The target is an L,D-TPase catalytic domain-containing protein from Pseudomonadota.

Target sequence: MRKPILLTMTLVALLLPPAGAHADTQVVRLFHGTGLKADKIVVHKSERRLKLMRNGAIFRIYPIDLGFSPTGHKVREGDGRTPEGTYYIDWRNPGSQFHLSLRISYPNAEDEAKADALGVRPGGMIMIHGQPNYANPRRPKQDWTEGCIAVSNADMEEIWHAVDDGTLIEIRP

Starting minibinder: SKRERLLRDDRRQAEALKMQLRFALRQVRERLKAGKKPTKEQIKFVKKLIRLYKKAKKKYERRKR

Predicted complex (target, then binder):
């Protein structure tokens, strides 16, 4: 009999008020509000993976797509590259036309200095985000962004709730 | 201040929409280079992004005054 998990889920229901639609809403809010919070995000570009970390342990891994030039650090606006380095989440956009977006603090001072030395603009608005808000979404093409890190909409909702502003993000080759 | 934060948020929203529009226009250009017409969904999305960008830019300019 494969029902010990169902009994565990029944215990979760006992922790909430037994009241109609309000109880169901509270269960959803408590699940999202009491879920694990990341203290660091690690992106491995070569693996096409984004990992949520807490106390040195990975607790979530997501497949990602990168910019249309997915190898190498971003050096200028429009190059289609996804940045490499250490950043933090510095803004969030719940009204994104790519479902939800969390902004990465690109460019940092080192990025700006490199762009200045080359006489170019470093770019900006590098996000972790979902998919474009099409009426009939298609299967994602790999590495399709302008430099952002894209995930499924379902994964973006998990990341949105697990990541607070100020969270460190390390983006590795 | 509250005004500075709201002004910053309005600017960021307009800039984000501009970048989303850049993506949408690149998709149209890539399809045209391949000898194909843009899809109805691509055209609709570009039109939506233009409308949203103009609205966000107007909101920012109105608050900046």
């Amino acid at each position: 009999m494969r029902k010990p998990i169902l009994l565990t889920m029944t215990l979760v229901a006992l922790l909430l008020p037994p009241a109609g639609a309000h109880a169901d809403t509270q269960v959803v809010r408590l699940f999202h509000g009491t879920g694990l919070k990341a203290d660091k995000i690690v992106v491995h570009k070569s693996e096409r993976r984004l990992k949520l970390m807490r106390n040195g342990a990975i607790f979530r891994i997501y497949p990602i797509d990168l910019g249309f030039s997915p190898t190498g650090h971003k050096v200028r606006e429009g190059d289609g590259r996804t940045p490499e380095g250490t950043y933090y989440i510095d803004w969030r956009n719940p009204g994104s036309q790519f479902h939800l977006s969390l902004r990465i603090s690109y460019p940092n001072a080192e990025d700006e200095a490199k762009a200045d030395a080359l006489g170019v603009r470093p770019g900006g608005m590098i996000m972790i985000h979902g998919q474009p808000n099409y009426a009939n979404p298609r299967r994602p093409k790999q590495d399709w962004t302008e430099g952002c890190i894209a995930v499924s909409n379902a994964d973006m909702e998990e990341i949105w709730h697990a990541v607070d502003d100020g969270t460190l993000i390390e983006i590795r080759p | 201040s509250k005004r500075e934060r709201l002004l910053r948020d309005d600017r960021r929203q307009a800039e984000a929409l501009k970048m989303q529009l850049r993506f949408a226009l690149r998709q149209v250009r890539e399809r045209l280079k391949a000898g194909k017409k843009p899809t109805k969904e691509q055209i609709k999305f570009v039109k939506k992004l233009i409308r949203l960008y103009k609205k966000a830019k107007k909101k920012y300019e109105r608050r900046k005054r």

All structures and binding changes described here come from computation, and none was measured in the lab.

## Step 1: M19K

What happens when M19K puts a lysine in the binder's first helix? The result is a large predicted loss, and the starting design remains the parent. Binder Met19 lies against target Met125, whereas the lysine variant cannot be placed reliably on the target. A charged tip is probably a poor partner for that nonpolar side chain.

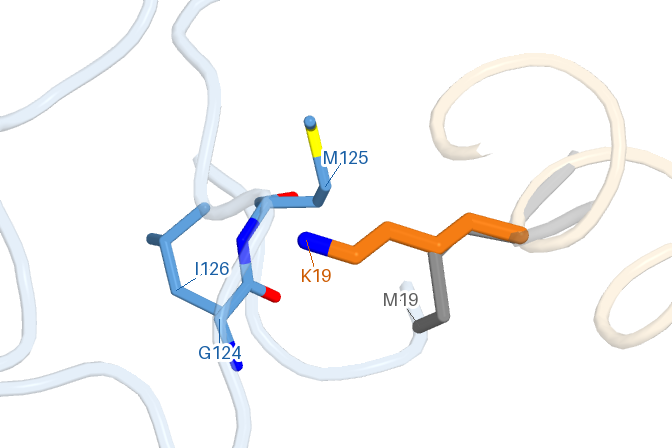
M19K is overlaid on the parent's pose near target Gly124, Met125 and Ile126, with the old side chain gray, the new one orange and target residues blue. In every panel, a dashed line is a polar contact in that particular model; the text goes by what most predictions agree on, which may be fewer bonds.

## Step 2: L17Y

How does a tyrosine fare in the same helix, with L17Y? Predicted binding is greatly improved, and this variant becomes the parent. Binder Leu17 only grazes target Gln97. Tyr17 rests against that glutamine and also hydrogen-bonds to the backbone of target Gly95. Tyrosine seems to suit this loop because it offers both a flat ring for packing and a hydroxyl that reaches an exposed peptide group.

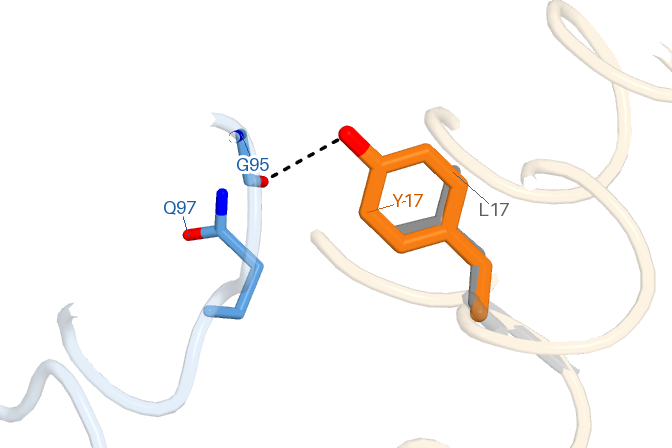
L17Y is shown with target Gly95 and Gln97.

## Step 3: R26M

Can methionine stand in for arginine further along the first helix? R26M is strongly disfavored by the calculation. Binder Arg26 packs against target Phe68 and Glu146, forms a salt bridge with that glutamate and hydrogen-bonds to the backbone of target Trp144. With Met26, no dependable complex emerges. Methionine is long and flexible too, but it lacks the charge and hydrogen-bond donors that probably secure this part of the helix.

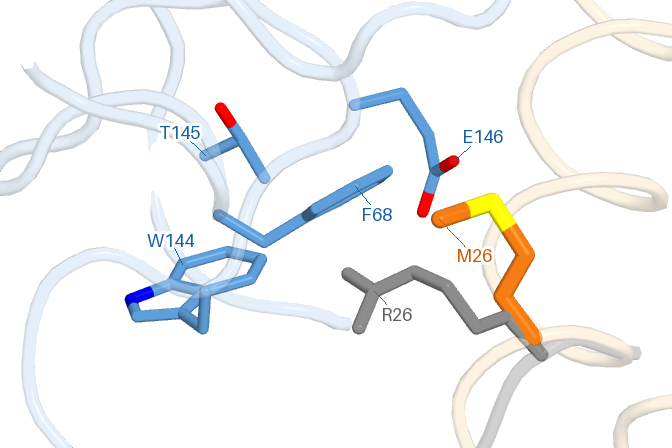
R26M is overlaid on the parent's pose beside target Phe68, Trp144 and Glu146.

## Step 4: R26L

What about leucine at the same position? R26L is predicted to impair binding severely, and the binder's placement is again uncertain. Leucine could in principle pack against target Phe68, but it cannot replace the arginine's bonds to target Glu146 and Trp144. Taken together, the two substitutions suggest that nonpolar bulk alone is insufficient here.

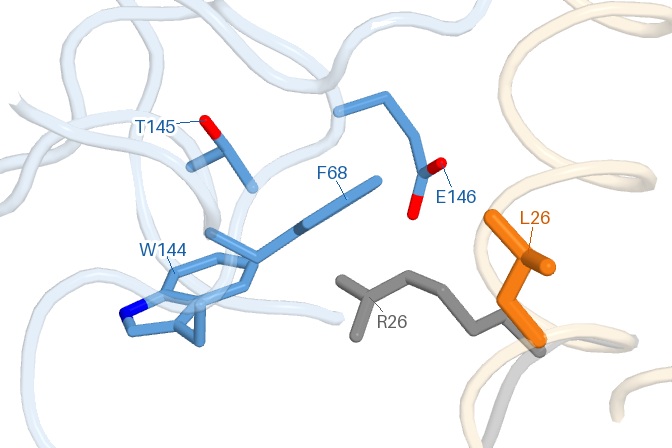
R26L is overlaid on the parent's pose next to target Phe68, Trp144 and Glu146.

## Step 5: Q13A

What does trimming a first-helix glutamine to alanine do? Q13A is expected to hurt, so the parent stays. Binder Gln13 hydrogen-bonds to target Asn93, while Ala13 merely brushes target Trp91. Alanine is a good helix former, but a methyl group has neither the reach nor the polarity of glutamine, and losing either could account for the decline.

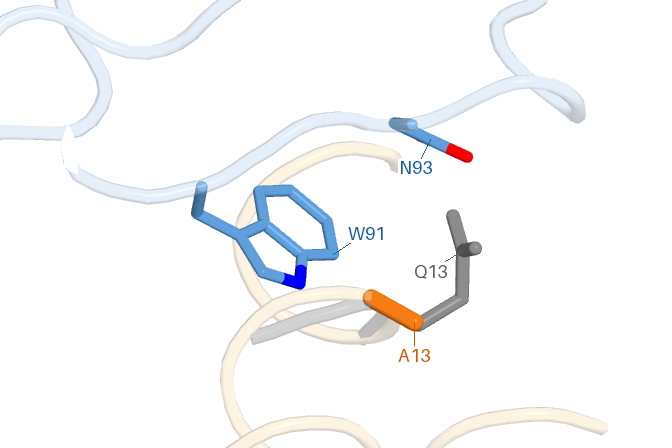
Q13A is shown with target Trp91 and Asn93.

## Step 6: R12V

Is valine an improvement on the arginine next door? With R12V, predicted binding is reduced. Binder Arg12 packs against target Trp91, Arg103 and Met125, which puts its positive charge close to that of Arg103. Val12 keeps those partners and removes the like-charge pairing, and elsewhere binder Arg31 no longer sits near target Arg138.

Both changes sound helpful, so the contacts alone do not explain the loss. Perhaps the short valine covers less of the patch, or its branching next to the backbone suits the helix poorly.

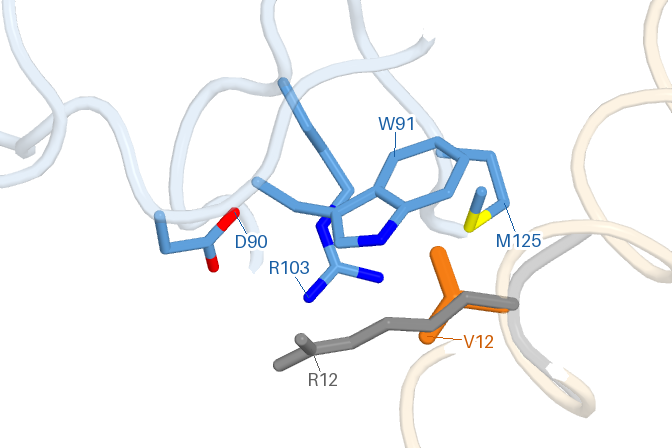
R12V is shown with target Trp91, Arg103 and Met125.

## Step 7: E41L

How does the binder's second helix respond to E41L? The mutation brings a large predicted loss. In the parent, binder Glu41 lies against target Asn136 and hydrogen-bonds to its backbone. The leucine variant has no trustworthy bound arrangement. Leucine's side chain cannot accept a hydrogen bond, so it may be a poor match for this polar loop.

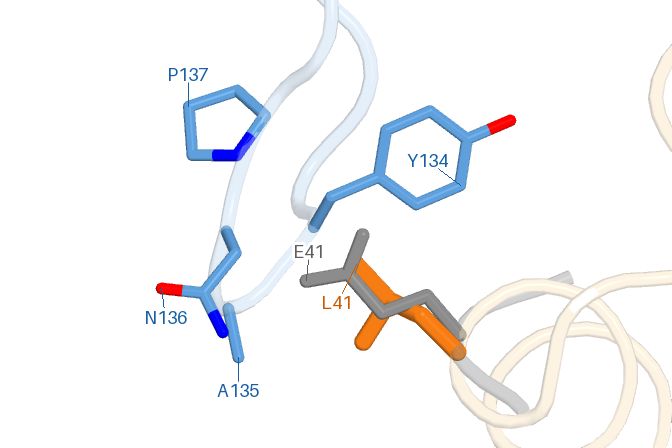
E41L is overlaid on the parent's pose near target Tyr134, Ala135, Asn136 and Pro137.

## Step 8: D9M

What follows from D9M, early in the first helix? Predicted binding falls sharply. Binder Asp9 makes only glancing contact with target Trp91, yet with Met9 the model cannot settle on a complex. So faint a contact does not explain an effect this large. One possibility is that the negative charge helps stabilize a binder rich in lysine and arginine.

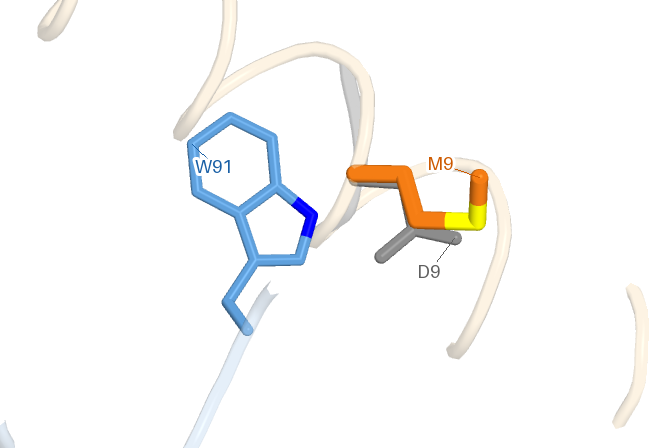
D9M is overlaid on the parent's pose beside target Trp91.

## Step 9: R22W

Would a large aromatic ring serve in the middle of the first helix? R22W is expected to hurt badly. Binder Arg22 forms a salt bridge with target Glu77, and the tryptophan variant yields no convincing docked structure. Tryptophan gives up the complementary charge and swaps a flexible chain for a rigid ring system, either of which may be unwelcome beside this acidic loop residue.

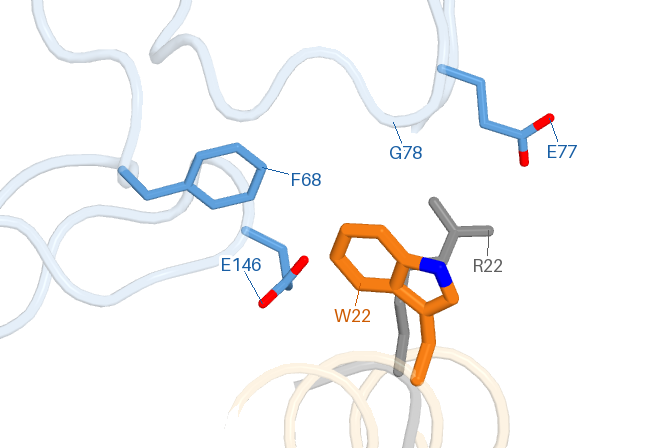
R22W is overlaid on the parent's pose among target Phe68, Glu77, Gly78 and Glu146.

## Step 10: Q20N

Does it matter if a first-helix glutamine loses a single methylene group? The calculation heavily disfavors Q20N. Binder Gln20 hydrogen-bonds to target Ser96 and the backbone of target Gln97, while packing against Gln97 and Phe98. With Asn20, the binding mode is unresolved. Asparagine carries the same amide, but hydrogen bonds depend closely on distance and angle, and the shorter side chain probably cannot deliver it to the right place.

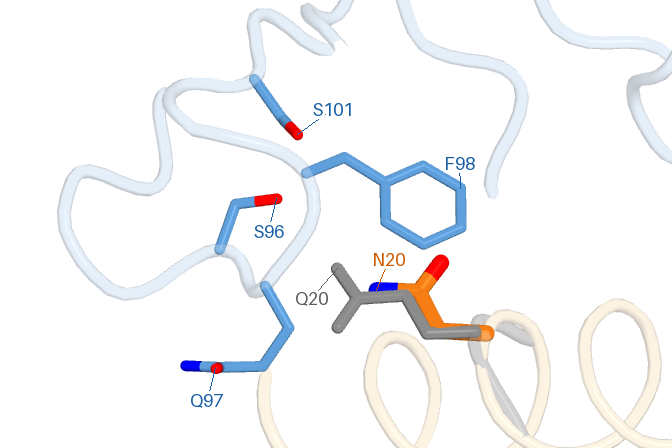
Q20N is overlaid on the parent's pose with target Ser96, Gln97 and Phe98.

## Step 11: E15K

What does reversing a charge in the first helix do? E15K is predicted to weaken binding greatly. Binder Glu15 leans on target Met125, and the lysine variant finds no secure position on the target. Lysine could offer similar packing, so that contact does not account for the result. The added positive charge may instead be unfavorable on a helix that already bears many basic residues.

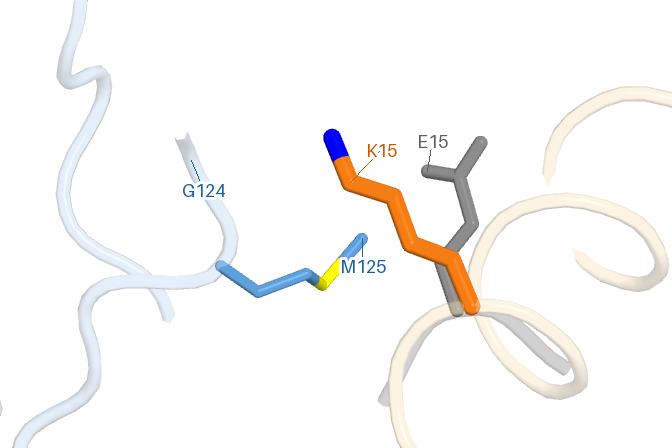
E15K is overlaid on the parent's pose near target Gly124 and Met125.

## Step 12: K48R

Are lysine and arginine interchangeable in the second helix? K48R gives a steep predicted loss. Binder Lys48 hydrogen-bonds to target Gln97, but Arg48 makes no lasting contact with the target and the binder shifts. Binder Phe23 loses its packing on target Glu146, binder Phe45 loses its packing on target Phe98, and binder Arg31 leaves the vicinity of target Arg138. Since the charge is the same, the likelier cause is the size and shape of arginine's broad, flat tip.

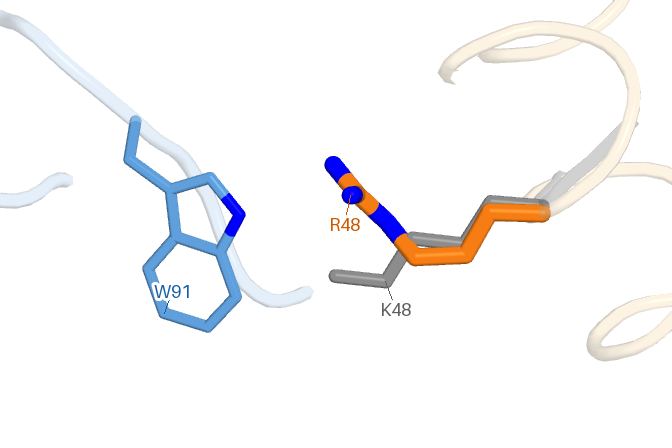
K48R is shown with the old binder overlaid on the new pose and target Trp91 drawn.

## Step 13: L52K

How is lysine received one turn further along that helix? With L52K, predicted binding is greatly reduced. Binder Leu52 packs against target Gln97, whereas the lysine variant cannot be docked with any certainty. Glutamine is polar at its end but has a nonpolar stem, and leucine may provide a snug surface for it that a mobile, charged lysine does not.

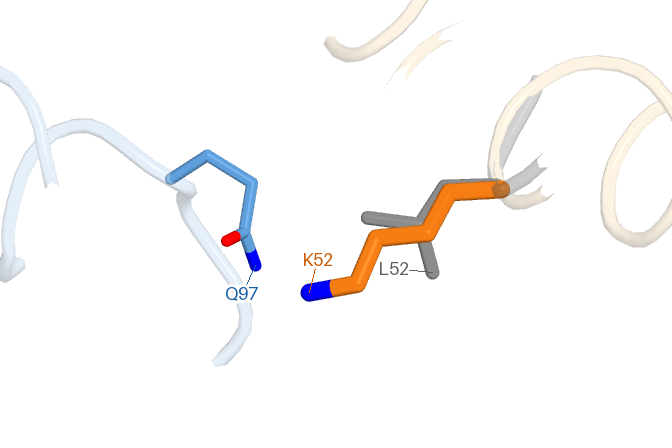
L52K is overlaid on the parent's pose beside target Gln97.

## Step 14: L49T

What if a nearby leucine becomes threonine? L49T leaves predicted binding essentially unchanged, and the parent is kept. Binder Leu49 packs against target Gln97, which the smaller Thr49 only skims. Meanwhile, binder Lys48 trades its hydrogen bond to Gln97 for a packing contact. This local rearrangement may offset some of the surface given up at position 49.

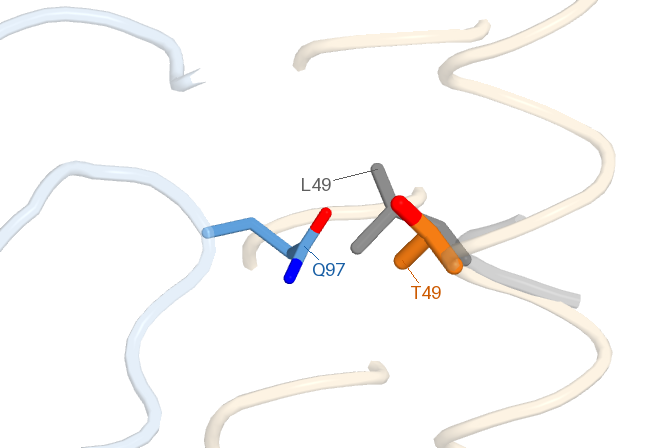
L49T is shown with target Gln97.

## Step 15: L49V

And how does valine compare at that position? L49V is predicted to impair binding severely. Unlike the parent's leucine, binder Val49 has no stable contact with target Gln97 or any other target residue. The binder changes position, and its Arg31 moves away from target Arg138.

Valine and threonine are similar in size and branching, so a shorter side chain cannot be the whole explanation. Threonine's hydroxyl might matter, but the contacts do not reveal why the two differ so much.

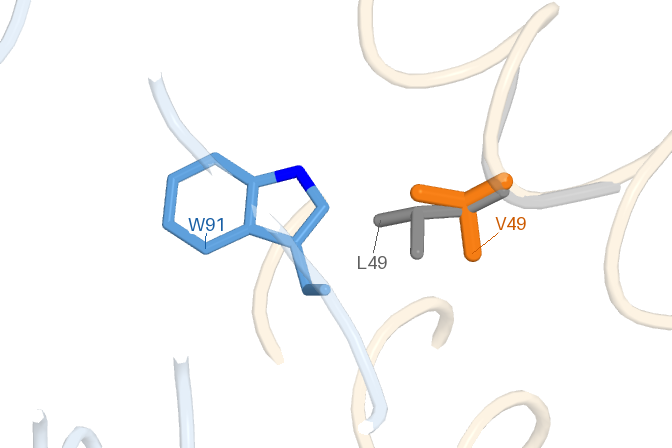
L49V is shown with the old binder overlaid on the new pose and target Trp91 drawn.

## Step 16: A16W

What comes of replacing a first-helix alanine with tryptophan? A16W is strongly disfavored by the calculation. Binder Ala16 sits against target Trp91, and with Trp16 no credible complex forms in the model. When a side chain as short as alanine's already touches the target, the helix must be lying close to the surface. There is probably no room for tryptophan.

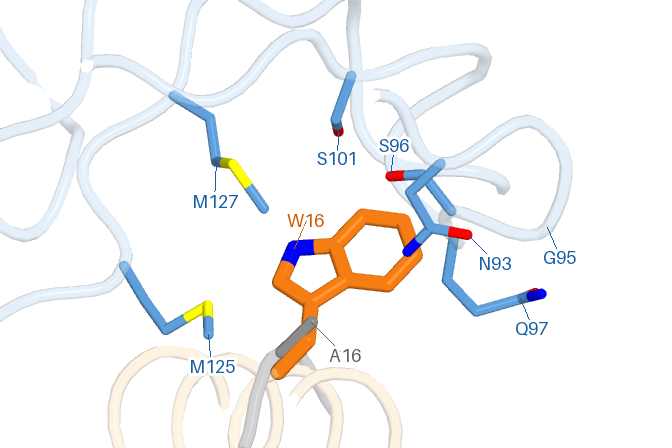
A16W is overlaid on the parent's pose among target Asn93, Ser96, Ser101, Met125 and Met127.

## Step 17: R12Y

What does tyrosine do in place of the binder's Arg12? R12Y brings a predicted gain and is carried forward. Tyr12 packs against the same target residues, Trp91, Arg103 and Met125, without placing a positive charge beside Arg103. Binder Gln13 also gains packing on Trp91.

Valine removed that charge too, yet was disfavored, so neutrality alone is not enough. The broad ring probably preserves the arginine's coverage while suiting a patch of aromatic, cationic and sulfur-containing side chains.

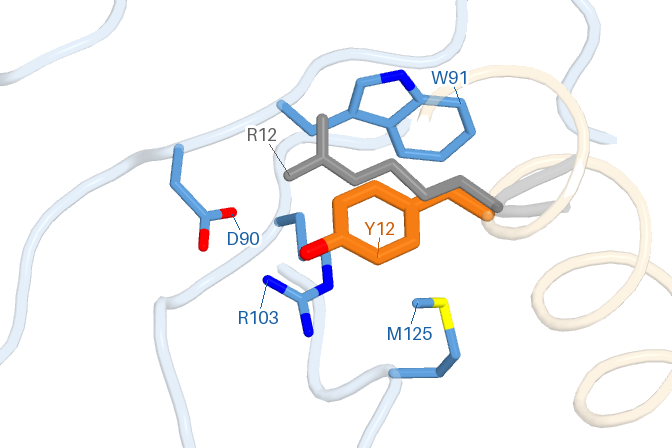
R12Y is shown with target Trp91, Arg103 and Met125.

## What the target wants

The best design overall combines L17Y and R12Y. Its modelled interface is confident, and its predicted binding is much better than that of the starting design.

Final sequence: SKRERLLRDDRYQAEAYKMQLRFALRQVRERLKAGKKPTKEQIKFVKKLIRLYKKAKKKYERRKR

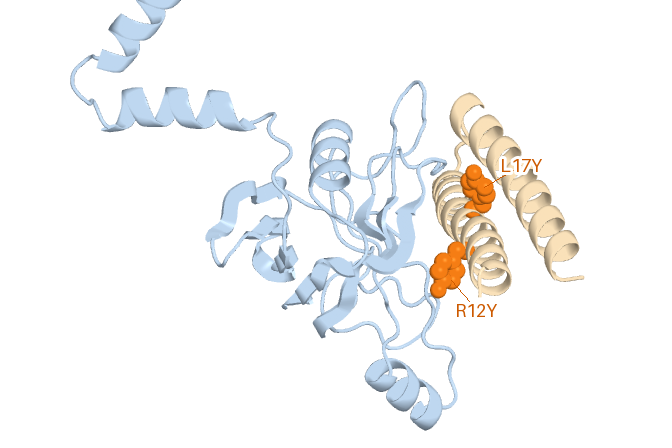
The final complex is shown with the target pale blue, the binder pale orange and the side chains changed by R12Y and L17Y as orange spheres.

Along the binder's first helix, the predictions favor tyrosine at 12 against target Trp91, Arg103 and Met125, and tyrosine at 17 to reach target Gly95 and Gln97. Between them they favor a small side chain at 16. Nonpolar Met19 suits target Met125, and full-length Gln20 suits the target's Ser96–Phe98 loop. Arginines at 22 and 26 complement target Glu77 and Glu146. Binder Phe23, which was never varied, packs against target Phe98, Pro132, Trp144 and Glu146.

The second helix gathers around target Gln97, using Phe45 (also never varied), Lys48, Leu49 and Leu52. Here the calculation prefers lysine to arginine at 48 and leucine to lysine at 52, and it accepts threonine but not valine at 49.

The predictions also favor keeping binder Asp9, Gln13, Glu15 and Glu41, although the reasons are less certain, and the earlier hydrogen bonds of Gln13 and Glu41 are absent from the final model. They weigh against lysine beside target Met125, bulk at 16, valine at 12, a shorter amide at 20, and hydrophobic replacements for the arginines that meet the target's glutamates.